Researcher: The target is a phosphoesterase from an Anaerolineae bacterium.

Target sequence: MAEEVAMLFGVVSDTHGYFQPGLRKLFKGVDHILHAGDIDSQSVMAALEEIAPVTAVHGNVDRGLLAARYPAWLDMEVEGHRLLLVHRGGRVLQAEPTLAAILRRICPDIVVYGHTHRAQAGWEGSIYSFNPGLGGRPRLGIRPSAGLLVVEPGRVEGTIHML

Starting minibinder: RRLRLRVFRIRIPNVPPPDGDDDDGKRYNADIIAIFIKDDDGDYIYIFIYIYKSLDDDDDDIIIIISLFIKAGGKIRKYPIAIITL

In silico complex, binder last:
């Protein structure tokens, strides 16, 4: 009997036009990549697609063609979970009205987001909240990071990795 | 040699037409079914079935796009295979 294998996601956000070269090593062997917005350059997407297929949303700095090509949010059904991908996710208990409406409509058990540049992984009530942090160039006081997210029936686990 | 199959689904509300050429502001809901087949050597086939349904009540058209990502011999290749309008 073949045992079911978990989905392994590479998760990156807020690249701001810069592809961190450490992503090739970190994302080696992932099944799929999620980009939670603030892409700023299609070259980032092209580099990520050399590693694995990518699903992305746009963020606040994504304008013109990037905002037209990538949605503001999307949801996925994966291994019995409902995952919301959105740039301005924040903490679930502090959701702005727009996010709160999406949360009520989708009822996700996983929220992957960006925007804050602050890595976060953990449960907020019944929702696993995951922000891979700043995926682009270092900023004062902020080390770049990305994440790995394991999704299998009845289990979700994320890890944050400094770049 | 073992083959591992995964199916997952991506839903994107209110997107522009897939060809990007609609000046009339037509919008669609996109439902994407991803079929992922991987062997023990790490070679894979991803099949993406994009189903676009018009949000215009007067337009019952459904656009189906099928594309493939294939990793074999260390190379990833992308193939647009079909566009079907119903």
């Amino acid at each position: 009997m073949a045992e079911e294998v978990a989905m392994l996601f590479g998760v990156v956000s807020d690249t701001h036009g810069y592809f961190q070269p450490g992503l090739r090593k970190l994302f080696k062997g992932v099944d799929h990549i999620l980009h939670a917005g603030d892409i700023d350059s299609q070259s980032v997407m092209a580099a990520l697609e050399e590693i694995a297929p990518v699903t992305a949303v746009h963020g606040n700095v994504d304008r013109g063609l990037l905002a037209a090509r990538y949605p503001a949010w999307l949801d996925m059904e994966v291994e019995g979970h409902r995952l919301l991908l959105v740039h301005r996710g924040g903490r679930v208990l502090q959701a702005e009205p727009t996010l709160a409406a999406i949360l009520r409509r989708i009822c996700p058990d996983i929220v992957v987001y960006g925007h804050t540049h602050r890595a976060q992984a953990g449960w907020e009530g019944s929702i696993y909240s995951f922000n891979p942090g700043l995926g682009g160039r270092p900023r004062l006081g902020i080390r770049p990071s990305a994440g790995l997210l394991v999704v299998e029936p009845g289990r979700v686990e994320g890890t944050i990795h400094m770049l | 040699r073992r083959l591992r199959l995964r199916v997952f689904r991506i839903r994107i509300p209110n997107v522009p037409p897939p060809d990007g050429d609609d000046d009339d502001g037509k919008r669609y809901n996109a439902d994407i079914i991803a079929i992922f087949i991987k062997d023990d050597d790490g070679d894979y086939i991803y099949i993406f079935i994009y189903i676009y349904k018009s949000l215009d009540d007067d337009d019952d058209d459904i656009i189906i796009i099928i594309s493939l990502f294939i990793k074999a011999g260390g190379k990833i290749r992308k193939y647009p295979i079909a566009i079907i309008t119903l």

Modeller: All structures and binding outcomes here are computed predictions rather than measurements.

Researcher: What does R6W/Y44L do to the binder?

Modeller: It is predicted to be deleterious. In the binder's first strand, R6 forms a salt bridge with target E79. Tryptophan keeps the hydrogen bond to the target's V5 backbone and reaches M7, but cannot pair with E79. L44 also loses the tyrosine's faint contact around target P53, so either edit could be responsible. The start remains the working design.

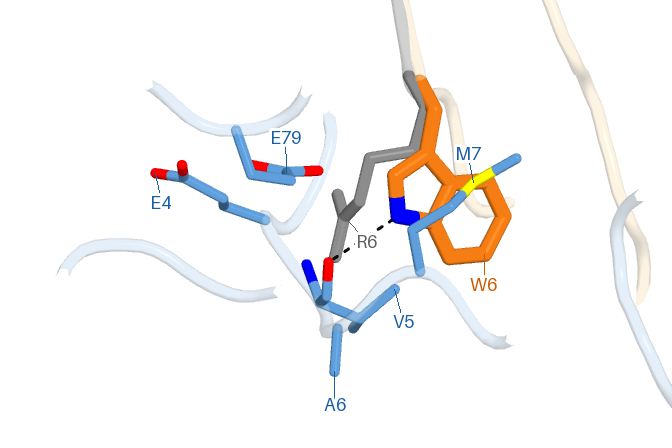
R6W beside target V5, M7 and E79, with the old side chain gray, the new one orange and target residues blue. Here and below, any dashes link polar atoms that lie close in one sampled model; the discussion ignores those that don't recur across predictions.

Researcher: What about L3R/K38R?

Modeller: This mutant is predicted to be neutral and is set aside. Binder position 3 stays off the target. In the second strand, R38 preserves the lysine's salt bridge to target D31 and adds a hydrogen bond to the G29 backbone, so either positive side chain seems to suit this spot.

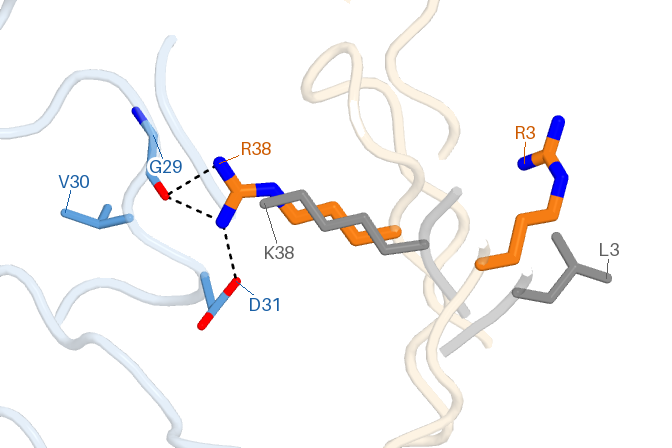
K38R and L3R, with target G29, V30 and D31.

Researcher: And G20D/K78R?

Modeller: In silico it performs about like the working design, which stays. Binder loop position 20 makes no lasting contact either way. R78, in the fifth strand, gains a salt bridge to target E49, but an exposed charge pair may add little over contact with water.

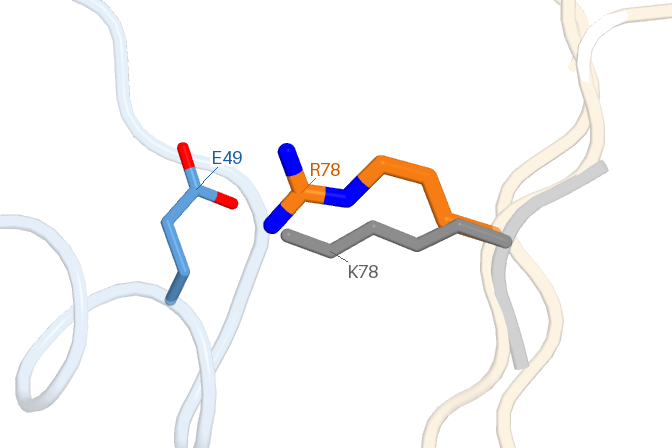
K78R with target E49.

Researcher: How does R11Y/I12W fare?

Modeller: It is about as likely to bind, by the model, and is not kept. Y11 retains the backbone hydrogen bond to target D75, but trades salt bridges with D75 and E77 for contact with W73. W12 covers target P71 and L74 as isoleucine did, while binder V15 and P16 settle against target P71 and A68. Nonpolar gains may offset the lost charge pairs.

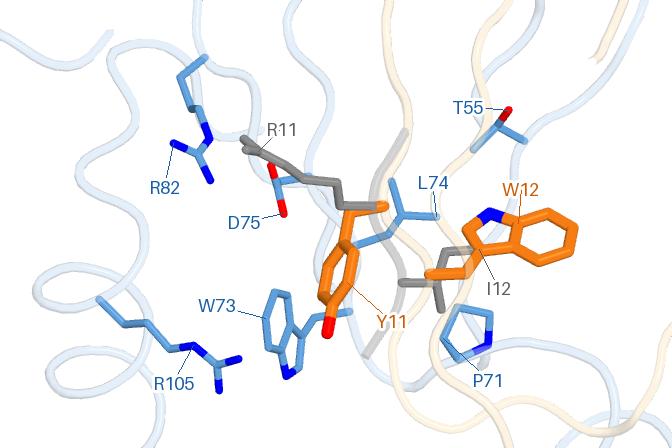
R11Y and I12W near target P71, W73, L74 and D75.

Researcher: What happens with I12M/F69Y?

Modeller: It outperforms the start in silico and becomes the working design. M12 still lies against target P71 and L74, and binder V15 and P16 again meet the target. In the fourth strand, Y69 keeps a ring on target P53 while its hydroxyl adds a hydrogen bond to E49. Adding a polar bond while preserving nonpolar contact could explain the gain, though neither edit is isolated.

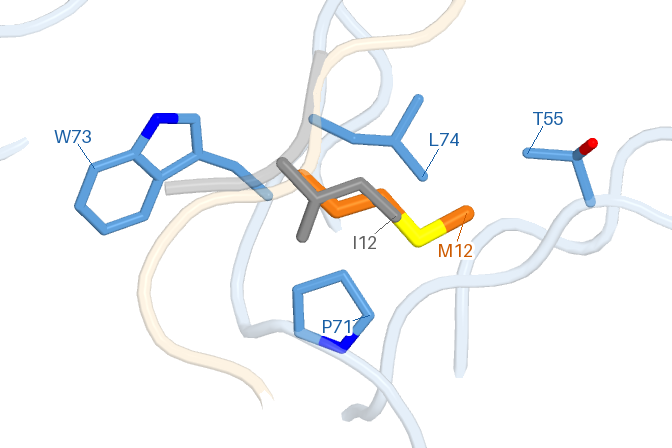
I12M with target T55, P71, W73 and L74.

Researcher: What does R9I/R11K bring?

Modeller: The mutant is less likely to bind, by the model, so it is dropped. Both binder positions keep their backbone hydrogen bonds to the target strand at E77 and D75. Although still positive, K11 loses the arginine's salt bridges to those residues. Arginine's broad charged tip may span them better, but R9I could also contribute.

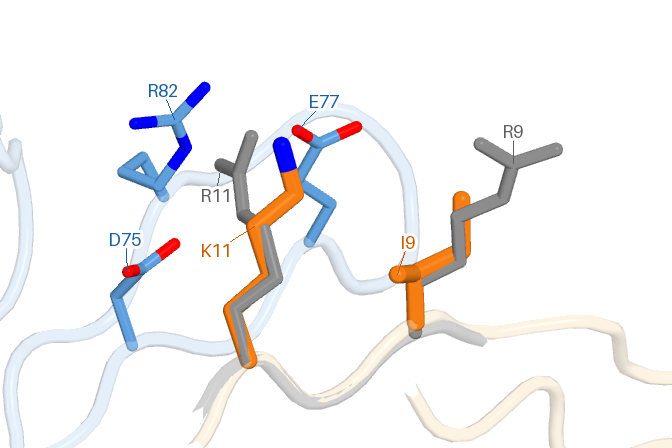
R11K and R9I with target D75, E77 and R82.

Researcher: And F36N/Y46H?

Modeller: The pair is predicted to be neutral and is not adopted. N36 only grazes target D31, where phenylalanine rested. In the third strand, H46 still touches target P53 but loses the tyrosine's hydrogen bonds to H32 and the D31 backbone. Binder R6 switches from target E79 to D31. The contacts do not explain why these losses are tolerated.

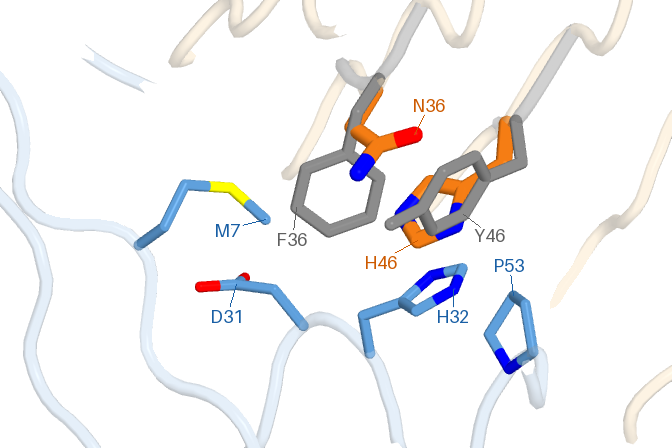
Y46H and F36N with target M7, D31, H32 and P53.

Researcher: Does G73N change anything?

Modeller: Its predicted effect is neutral, and glycine stays. This binder loop position lies clear of the target with either residue.

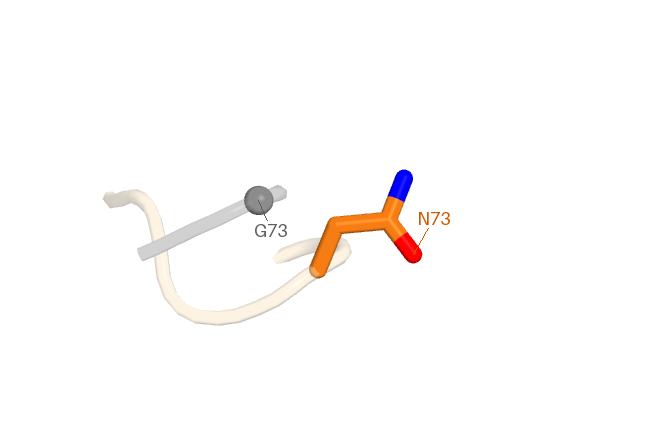
G73N, with no target residue near enough to draw.

Researcher: What about I65T/I83R?

Modeller: It is predicted to be beneficial and joins the working design. These positions, in the binder's fourth and fifth strands, make no lasting target contact before or after, so the interface offers no explanation. More polar side chains might suit the binder's own sheet, but that is speculation.

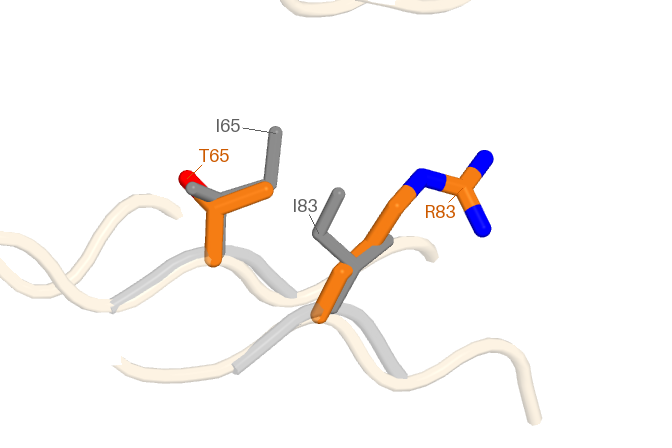
I65T and I83R, with no target residue close enough to show.

Researcher: How does V15A/F36K do?

Modeller: It underperforms by a large margin in silico and is discarded. The binder adopts a different pose. A15 loses the valine's contact with target P71, and K36 forms a salt bridge to target D31 where phenylalanine lay against M7 and D31. Removing nonpolar surface at separate sites may unseat the binder, though the blame cannot be divided.

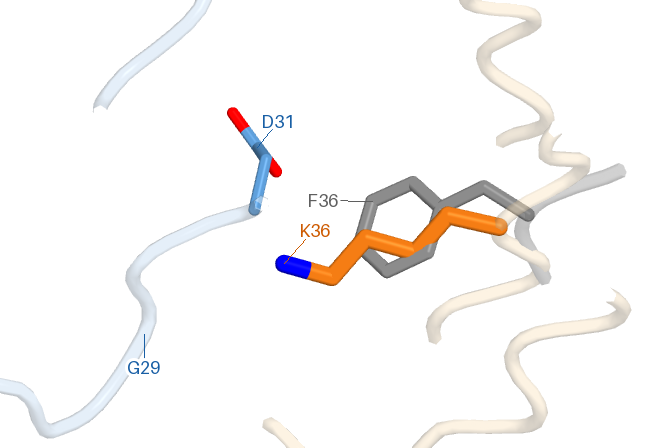
F36K near target G29 and D31, with the old binder laid onto the new pose.

Researcher: And F36L alone?

Modeller: This mutant is more likely to bind, by the model, and becomes the working design. L36 still rests against target D31 but gives up M7. The gain belongs to this edit, though no new contact accounts for it. A smaller nonpolar side chain may simply fit more comfortably.

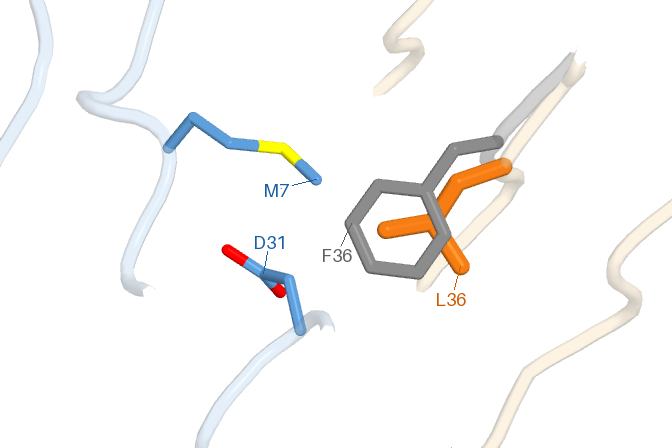
F36L with target M7 and D31.

Researcher: What does I51T do?

Modeller: It is predicted to be neutral, so isoleucine remains. Binder position 51, in the third strand, does not engage the target in either form.

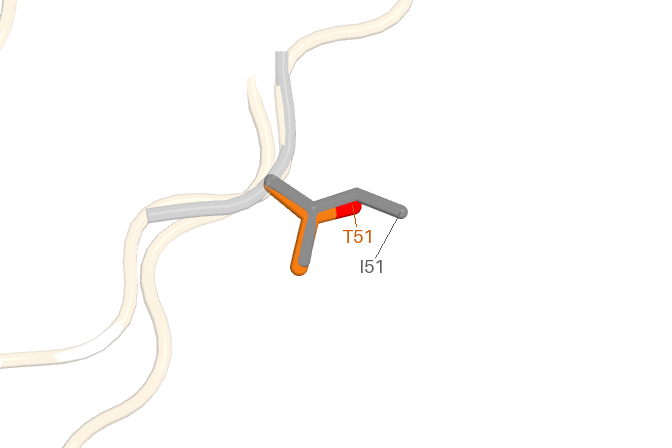
I51T, with no target residue within drawing range.

Researcher: How about R6W/L36I?

Modeller: It underperforms in silico and is not carried forward. W6 lies against target V5 and M7 but lacks the E79 salt bridge and the V5 backbone hydrogen bond. I36, branched nearer its backbone, loses target D31 and only brushes M7. Both mutants containing R6W fare worse, which points toward arginine, although each includes another edit.

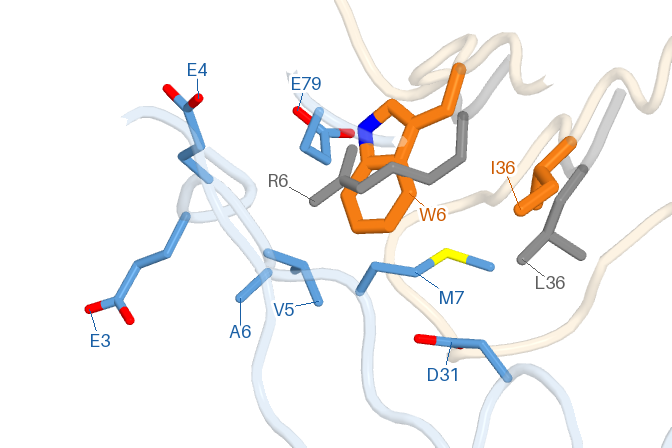
R6W and L36I with target V5, M7, D31 and E79.

Researcher: And R11V/P13V?

Modeller: The pair is predicted to be deleterious, leaving the working design unchanged. V11 keeps the backbone bond to target D75 but cannot form the salt bridges, and V13 loses the proline's contact with target W73. Binder R9 picks up a salt bridge to target E77, apparently too little to compensate. Unlike the earlier tyrosine, valine at 11 brings no new contact in exchange.

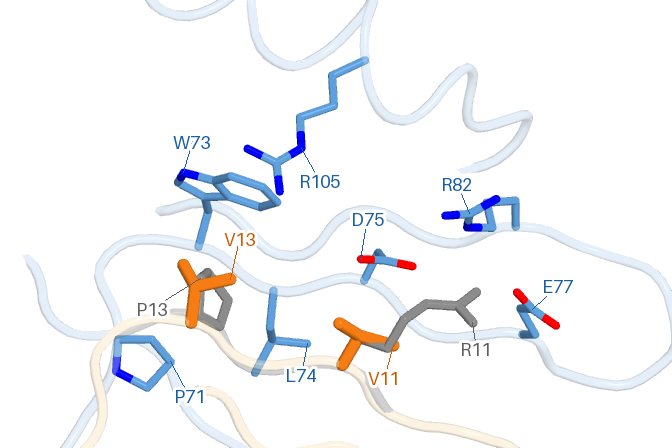
R11V and P13V near target W73, D75 and E77.

Researcher: What does M12I/Y69Q do?

Modeller: It is about as likely to bind, by the model, and is not kept. I12 touches target P71 and L74 as methionine does. Q69 only skims target E49 and P53, and binder V15 and P16 lose contact with target P71 and R69. That these losses are tolerated cautions against crediting the earlier gain to the Y69 hydrogen bond alone.

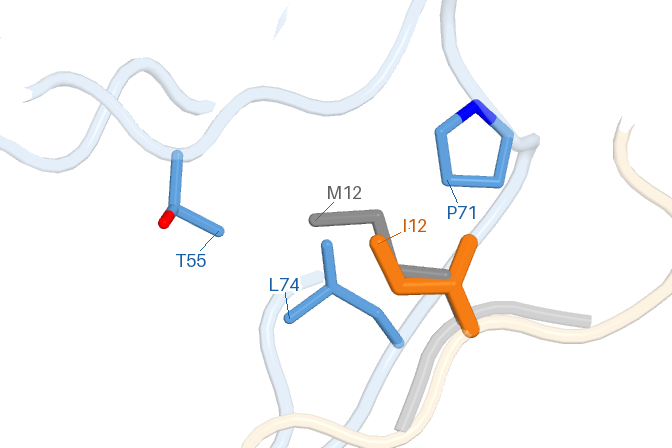
M12I with target T55, P71 and L74.

Researcher: Which design comes out best overall?

Modeller: The one carrying I12M/F36L/I65T/F69Y/I83R. By the model, it is far more likely to bind than the start, and its interface is predicted with confidence.

Final sequence: RRLRLRVFRIRMPNVPPPDGDDDDGKRYNADIIAILIKDDDGDYIYIFIYIYKSLDDDDDDIIITISLYIKAGGKIRKYPIARITL

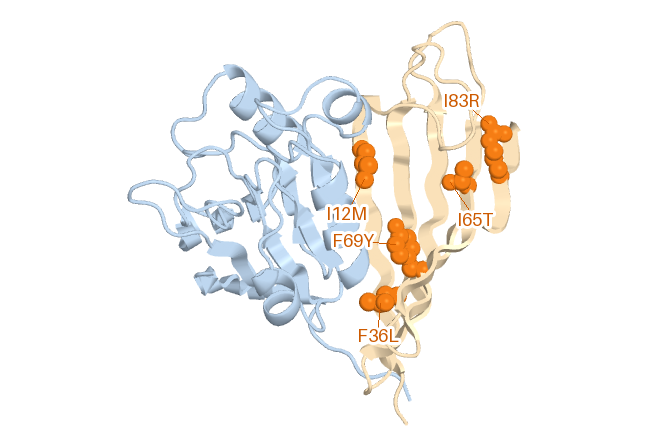
The final complex, with the target pale blue, the binder pale orange and side chains that differ from the start as orange spheres.

Researcher: What does this target want from a binder?

Modeller: The predictions favor a strand whose backbone pairs with target D75 and E77, through binder positions 11 and 9. They favor arginine at 11 for those acidic side chains, and at 6 for target E79. Between and beyond these sit nonpolar residues: F8 and I10 against target M76, P13 against W73, and position 12, which tolerates several hydrophobic shapes, with V15 against P71.

On the neighboring strands, they favor leucine at 36 and lysine or arginine at 38 beside target D31. Binder Y46, F48 and Y69 cover target P53, though the tyrosines appear replaceable.

With the caution that these edits came in pairs, the predictions argue against tryptophan at 6, lysine or valine at 11, and above all shrinking V15 while putting lysine at 36. An added salt bridge alone is no assurance of better predicted binding.